# Side-chain changes in a minibinder for a bacterial SpoU-type methyltransferase

The target was a bacterial protein containing a SpoU-type tRNA/rRNA methyltransferase domain. The site combined the polar end of a helix, hydrophobic side chains on and around a β-sheet, and neighbouring loops with exposed backbone.

Target sequence: MKKYVILHNIRSRHNVGAIFRTCDGAGVSKIFLTGYTPAPIDRFGRVVGEIKKTSLGASEMVEWEQTDDARSIIRLLQDKGAIVVAVEQAPNSISLYDFDEPKNIAYVFGNEITGVESEVLAECDGIIEIPMAGQKESLNVSSTVAIVLFQKPA

Starting minibinder sequence: GTVIDLYPRDVRPGSSLMVIYEEFSDDEDNWFRVVLLLYRNEDDDRAILIVKVYLRRGDKVERATRELYYRPDDTIRVRIIQEGDRVTVRI

The two are predicted to dock like this:
């Protein structure tokens, strides 16, 4: 089983660090940082201390790659045999609890406020959502990642 | 061949169902995948089946997508037929 994570236009370094820690714990094979998502190493080759600290060092343990174009990464992963799904509250989404996780999977998580834009969603094989029972319509993205990656016991 | 039956009436309006069928070679350099995504709109009596087919042979990946339209009371039978290096999906 191989799991991939695409972090598309994540704004917060704190969230990126938390997600790296979660991905390490879940055995994620590679993280793709797309759009303006900050990477653990900046454009000058310097360590981004906030990401290293919030990841508790996982940013040095989990393989990652930075690129501008989320759609190209989605197609690449599909070509390598992965199913790619976005995690978003959307019409015609699949409830996480009805989703049968395939052996090779990539999850797309988007901007904390605006989510994943329609062009990127259209490239995915489907959209899953976490059903909400309360008054909040969404969760912090790092919490969403944890719920999705640990949907089944390891 | 493999047969997959889908029943749009079993999908709640406003929701979707995804069914994935895959076969990989032992070295995983040759494979195919059929993704069946069945939508039910919240406000109407139509169902939409999106069929995505991927075929990898060595370094080359081919893909095809089709949209098909049904009523909720239809039965959709998807037949997946492999003949040598060709994969056919009949519906």
């Amino acid at each position: 089983m191989k799991k991939y994570v695409i972090l598309h236009n994540i704004r917060s370094r704190h969230n990126v660090g938390a997600i790296f820690r979660t991905c390490d714990g879940a055995g994620v094979s590679k993280i793709f940082l797309t759009g303006y998502t900050p990477a653990p190493i900046d454009r000058f080759g310097r360590v981004v201390g906030e990401i290293k600290k919030t990841s508790l060092g996982a940013s040095e343990m989990v393989e990652w790659e930075q690129t501008d174009d989320a759609r190209s990464i989605i197609r690449l992963l599909q070509d390598k045999g992965a199913i790619v799904v976005a995690v978003e509250q959307a019409p015609n989404s699949i409830s996480l609890y009805d989703f049968d996780e395939p052996k090779n999977i990539a999850y797309v998580f988007g901007n904390e406020i605006t989510g994943v834009e329609s062009e990127v969603l259209a490239e995915c094989d489907g959209i899953i959502e976490i059903p909400m029972a309360g008054q909040k319509e969404s969760l912090n993205v790092s919490s969403t990642v944890a719920i999705v990656l640990f949907q089944k016991p390891a | 061949g493999t047969v997959i039956d889908l029943y749009p009436r079993d999908v709640r309006p406003g929701s979707s169902l995804m069914v994935i069928y895959e076969e990989f070679s032992d070295d995983e350099d040759n494979w195919f995948r059929v993704v069946l995504l069945l939508y039910r709109n919240e406000d109407d009596d139509r169902a939409i089946l999106i069929v995505k087919v991927y075929l990898r042979r060595g370094d080359k990946v081919e893909r095809a997508t089709r949209e098909l339209y049904y009523r909720p009371d239809d039965t959709i039978r998807v037949r997946i037929i492999q003949e040598g290096d060709r994969v056919t999906v009949r519906i």

All structures and outcomes here were computed, and none was measured in an experiment. Each variant was made from the best design so far and compared with it. Mutations always refer to the binder, and target residues are identified as such.

## 1. M18G/E22R

M18G/E22R gave a large predicted loss and was not kept. M18, on the binder's second strand, had rested against target I94 and D125, while E22 only grazed target I83 and P102. The variant could not be placed reliably on the target. Removing the methionine side chain probably left a cavity, although E22R may have contributed.

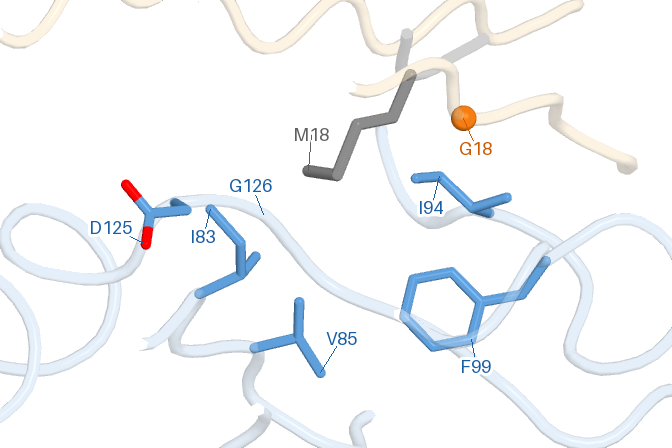
M18G near target I83, V85, I94 and D125, with the old side chain in gray, the new residue in orange and target residues in blue. Here and below, any dashes link polar atoms that lie close in one sampled model; a bond that most other predictions lack is treated as absent in the text.

## 2. M18K/V61R

M18K/V61R scored far below the starting design, and its binding mode was uncertain. Lysine would put a charge where M18 had met the hydrophobic target I94, and burying it there is probably costly. V61, on the fifth strand, had lain against target D79, and the effect of replacing it could not be separated.

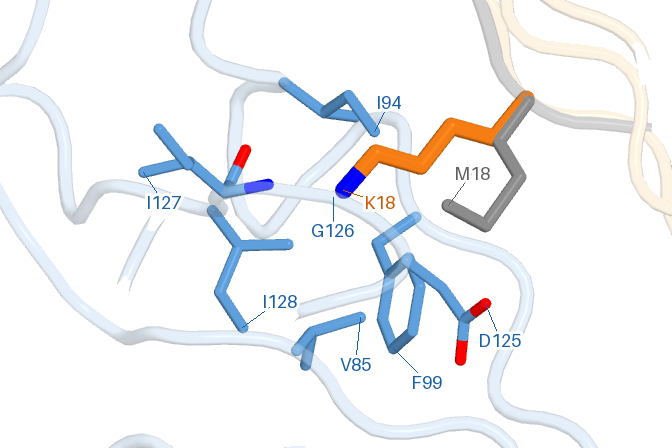
M18K, laid onto the earlier design's pose, with target V85, I94, F99 and D125.

## 3. Y54F/R56M

Y54F/R56M was predicted to bind much more weakly, and no dependable complex emerged. On the fourth strand, Y54 had formed hydrogen bonds with target Q78 and D125, and R56 with the backbone of target D79. The replacements kept much of the bulk but removed the polar groups, which suggests that this patch needs a hydrogen-bonding partner at one or both positions.

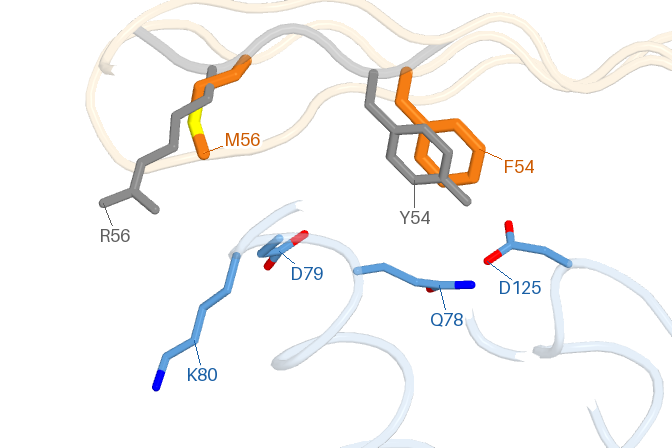
Y54F/R56M with target Q78, D79, K80 and D125.

## 4. R40K

R40K was predicted to be neutral, so the starting design remained the best. R40, on the third strand, had only brushed target N92, and lysine made no lasting contact. Elsewhere, S16 gained a hydrogen bond to the backbone of target S93 and I20 lost contact with target P102. Position 40 appeared too peripheral for a conservative change to matter.

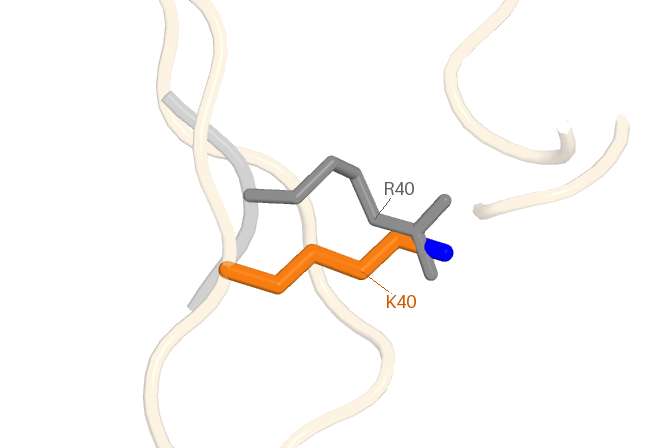
R40K, with no target residue near enough to be drawn.

## 5. S15Q/F24W

S15Q/F24W produced a predicted gain, and both second-strand mutations were carried forward. F24 had scarcely reached target G81 and N104, whereas the larger tryptophan settled against G81. Glycine leaves its backbone exposed, which can suit a broad, flat ring. S15 had lightly touched target N92 and S93, and Q15 held no stable contact. F24W was therefore the likelier cause, though it was not tested alone.

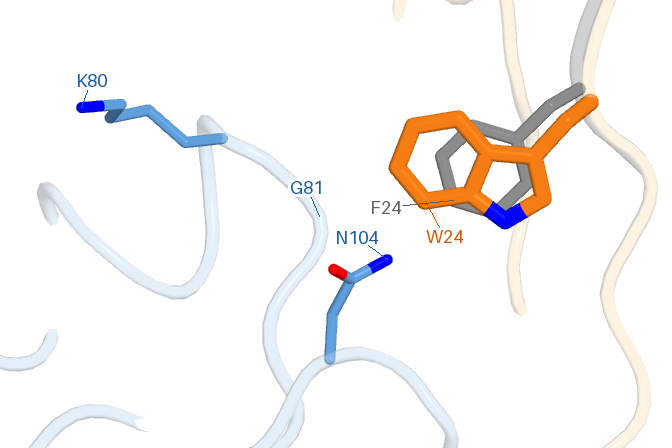
F24W with target K80, G81 and N104.

## 6. E28M/R63E

E28M/R63E was predicted to be strongly deleterious, with no reliable placement of the binder. R63, on the fifth strand, had engaged the target helix through hydrogen bonds to Q78 and the R75 backbone and a salt bridge with D79. Glutamate could not donate those bonds and would probably be repelled by target D79. The loop residue E28 had no persistent contact, making the charge reversal at 63 the more plausible explanation.

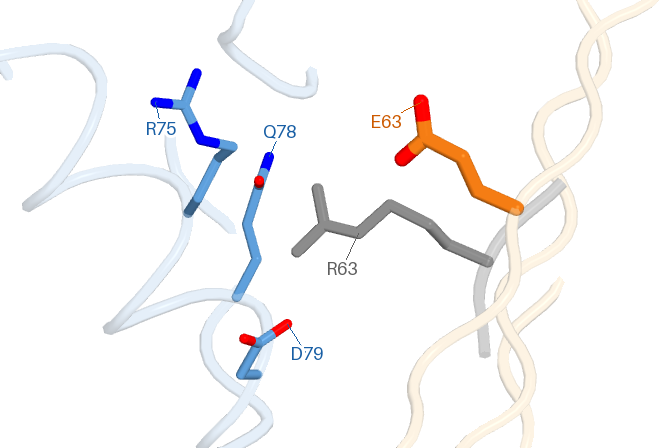
R63E with target R75, Q78 and D79.

## 7. D5I/S16G

D5I/S16G scored above the best design so far and replaced it. S16 had hydrogen-bonded to the backbone of target N92, while G16 bonded through its own backbone to that of target S93. Losing the side chain may have let the second strand lie closer to this loop. L37 also shifted from target I94 to G126. Position 5, on the first strand, had no steady contact before or after, but an indirect contribution could not be excluded.

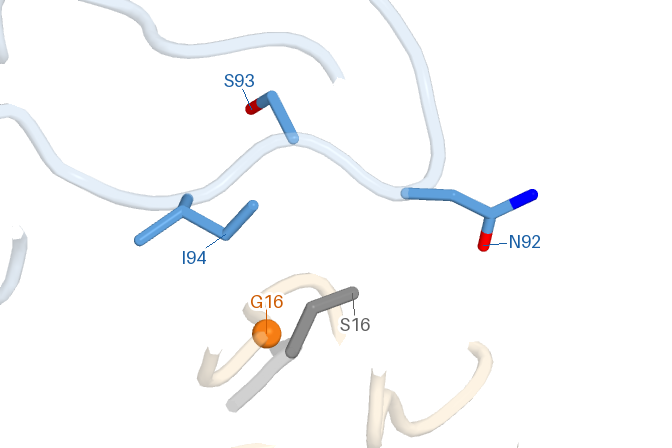
S16G with target N92, S93 and I94.

## 8. I20L/R56H

A predicted loss followed I20L/R56H. Leucine retained the contacts of I20 with target I83 and P102, and histidine kept the hydrogen bond to the target D79 backbone while also leaning on that residue. The local contacts thus did not explain the result. Among scattered changes elsewhere, G16 lost its bond to target S93 and W31 its contact with target K80, perhaps reflecting a shift in how the binder sat.

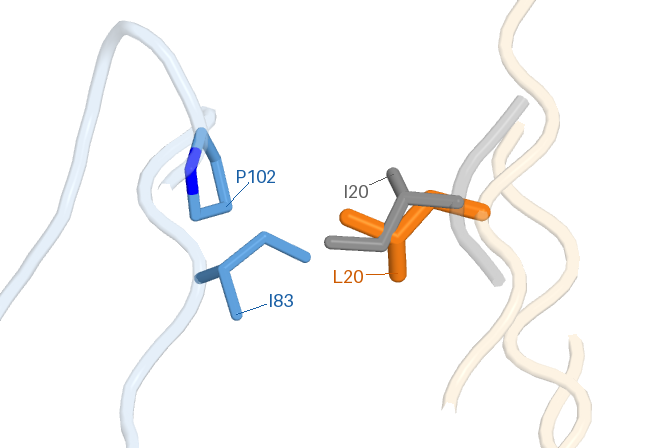
I20L with target I83 and P102.

## 9. R33I

R33I was predicted to bind much more tightly and was carried forward. R33, on the third strand, had contacted target G81 and I83 and donated a hydrogen bond to the G81 backbone. Isoleucine kept only the packing against G81, but the binder now engaged target K103: E22 bonded to its backbone, W24 lay against it and E28 formed a salt bridge with it. A compact, β-branched residue suits a strand, and it may have spared the cost of burying arginine while letting neighbouring residues approach the target.

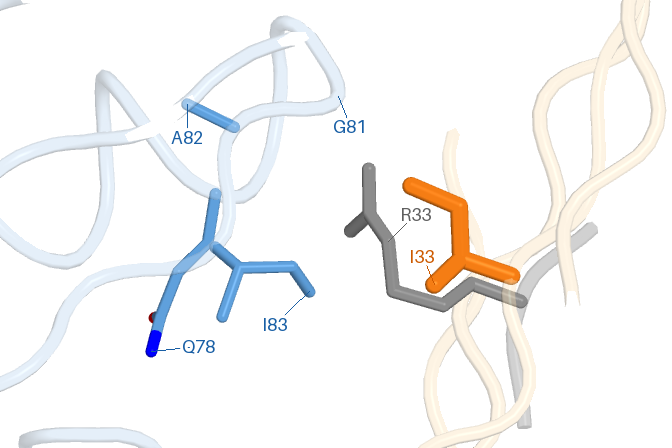
R33I with target Q78, G81, A82 and I83.

## 10. E22R

E22R alone scored below the new best design. Glutamate had lain against target K103 and bonded to its backbone, whereas arginine bonded to the backbone of target G81. W24 and E28 also lost target K103, and M18 lost target V85. A long, positive side chain probably fitted poorly beside the target lysine.

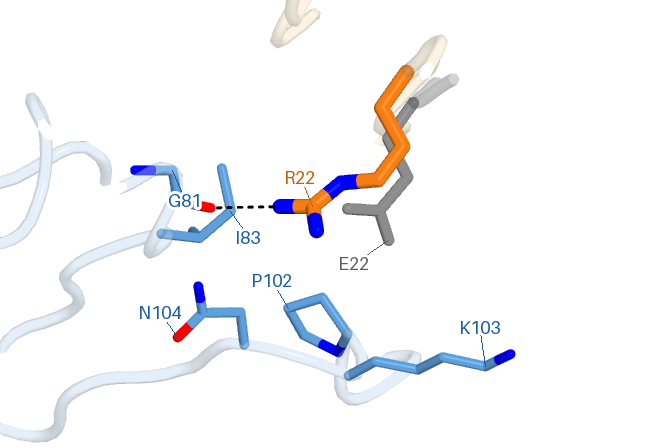
E22R with target G81, I83, P102 and K103.

## 11. Y54R

Y54R scored level with the best design so far and was not adopted. Tyrosine had hydrogen-bonded to target Q78 and D125. Arginine stayed against Q78, bonded to the target A82 backbone and formed a salt bridge with D125. These interactions may have offset the loss of the K52 salt bridge to target D125 and of the E22 and E28 bonds to target K103. Either kind of large hydrogen-bond donor seemed acceptable here.

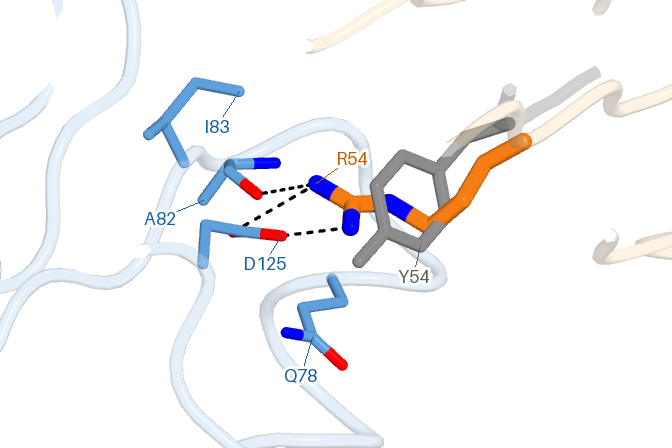
Y54R with target Q78, A82, I83 and D125.

## 12. I20E/R63W

I20E/R63W brought a large predicted loss and left the complex poorly defined. Glutamate would place a charge against the hydrophobic target I83 and P102, which I20 had covered. Tryptophan could not reproduce the salt bridge from R63 to target D79 and would be unlikely to match its hydrogen bonds. Either mutation could have been responsible.

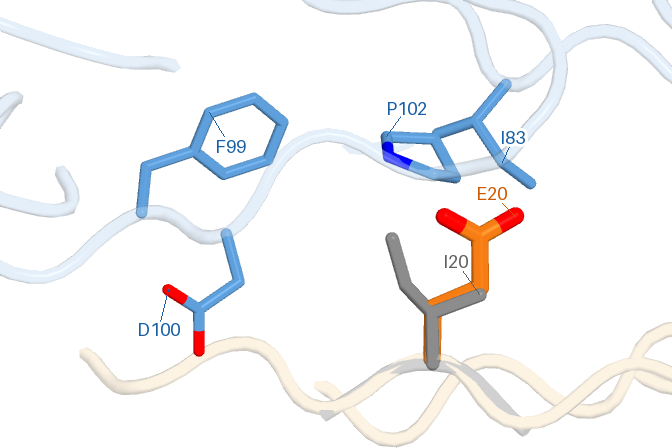
I20E, laid onto the earlier design's pose, with target I83, F99, D100 and P102.

## 13. M18L/I33R

Much weaker binding was predicted for M18L/I33R. Methionine had spanned target V85, I94 and D125, but the shorter leucine reached only I94. The restored R33 resumed its contacts with target G81 and I83, and the links from E22, W24 and E28 to target K103 disappeared. This mirrored variant 9, so the reversion could account for much of the loss, leaving the cost of M18L uncertain.

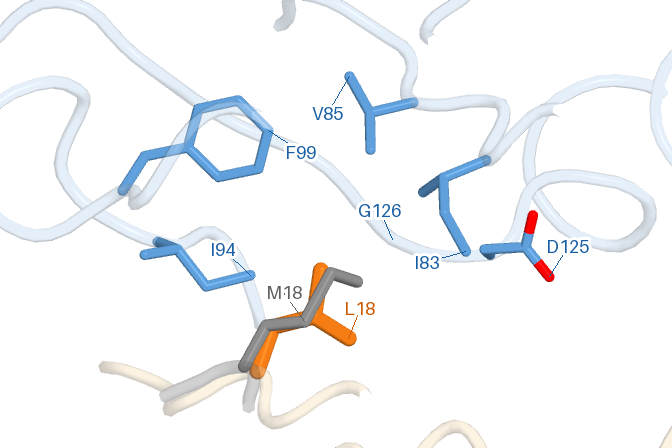
M18L with target I83, V85, I94 and D125.

## 14. I20V/E28D

I20V/E28D made no appreciable difference to predicted binding and was not retained. Valine still covered target I83 and P102, and aspartate preserved the salt bridge with target K103. Both positions apparently tolerated a shorter side chain of the same character.

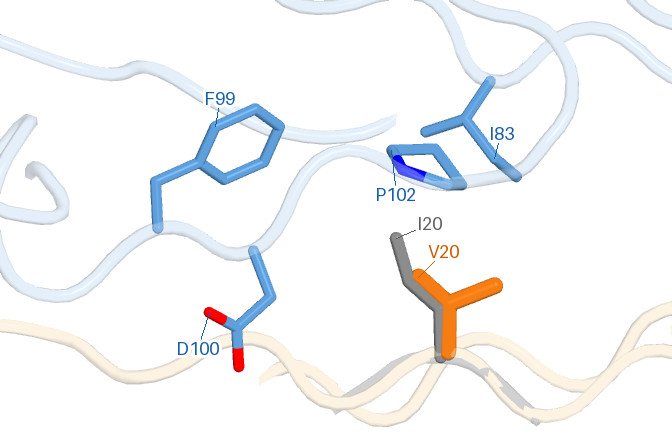
I20V with target I83, F99, D100 and P102.

## 15. E22D/L37I

E22D/L37I was predicted to be deleterious. Aspartate hardly reached target K103 and lost the bond to its backbone, and the E28 salt bridge went too. On the third strand, L37 had again been resting against target I94, while isoleucine only skimmed target D125. M18 also parted from target V85 and D125. Reach and branching may matter here even when chemistry is conserved, although the two effects were not separated.

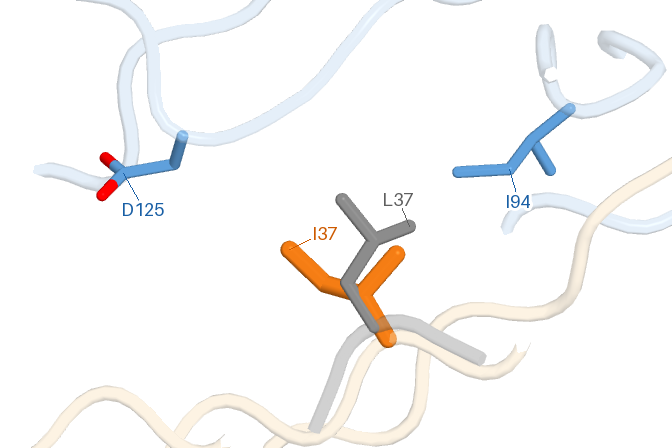
L37I with target I94 and D125.

## 16. G16W

G16W was predicted to bind more weakly. Tryptophan lay against target N92 and I94, but the backbone hydrogen bonds from position 16 to target S93 and from G14 to target N92 were lost. So were the contacts of M18 with target V85 and L37 with target I94. The bulky ring probably held the strand away from the loop.

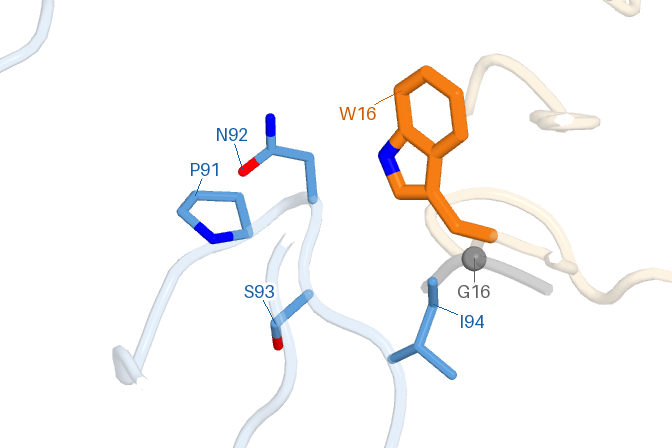
G16W with target P91, N92, S93 and I94.

## 17. G16A/K52R

G16A/K52R was predicted to be neutral and was not kept. Alanine preserved the backbone bond to target S93 and touched target N92, suggesting that a methyl group still fitted. On the fourth strand, arginine kept the K52 salt bridge with target D125 and the bond to the target C124 backbone. It added a bond to the target A122 backbone, while M18 lost contact with target V85.

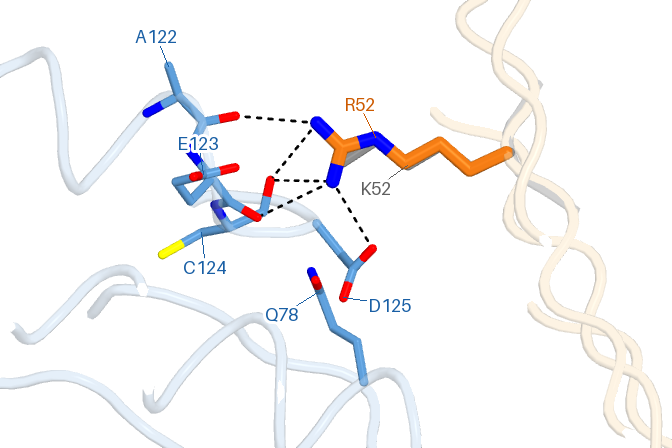
K52R with target A122, E123, C124 and D125.

## 18. V61E

V61E scored about the same as the best design so far and did not replace it. Like valine, glutamate lay against target D79, now bringing like charges together, and E22 gained a contact with target P102. The contacts did not clearly explain this tolerance, though solvent may have screened the repulsion.

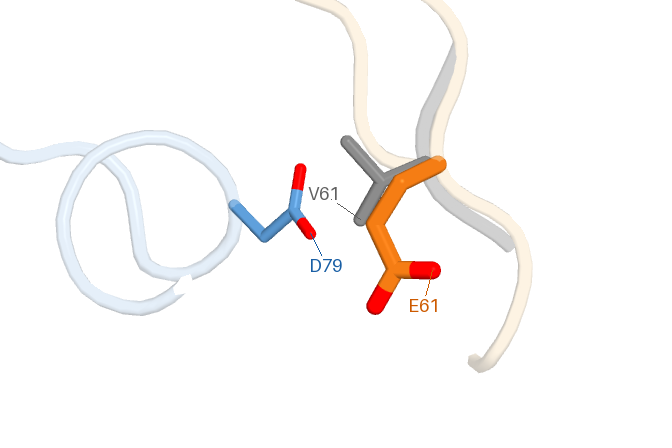
V61E with target D79.

## The best design and what the predictions favored

Variant 9 was the best overall. It carried D5I/S15Q/S16G/F24W/R33I and was predicted to bind much more tightly than the starting design.

Final sequence: GTVIILYPRDVRPGQGLMVIYEEWSDDEDNWFIVVLLLYRNEDDDRAILIVKVYLRRGDKVERATRELYYRPDDTIRVRIIQEGDRVTVRI

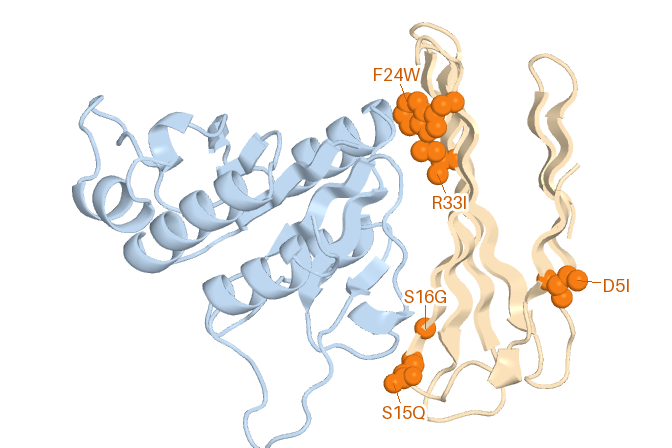
The whole final complex, with the target in pale blue, the binder in pale orange and side chains that differ from the start as orange spheres.

The predictions favored a hydrophobic centre, with M18 over target V85 and I94, L37 against target I94, and isoleucine or valine at 20 over target I83 and P102. Beside target G81 they favored isoleucine over arginine at 33, the clearest single improvement, and probably tryptophan at 24. At one edge, G14 and glycine or alanine at 16 allowed backbone pairing with target N92 and S93. At another, E22 and an acidic residue at 28 met target K103.

The polar patch of target Q78, D79 and D125 was best served in the models by hydrogen-bond donors: lysine or arginine at 52, tyrosine or arginine at 54, and arginine at 63. R40K and V61E were tolerated. The predictions argued against bulk at 16 and arginine at 22 or 33. On the less direct evidence of paired mutations, they also disfavored glycine at 18, charge at 18 or 20, removing the polar groups at both 54 and 56, and glutamate or tryptophan at 63. Even the mild-looking pairs I20L/R56H and E22D/L37I carried a predicted cost.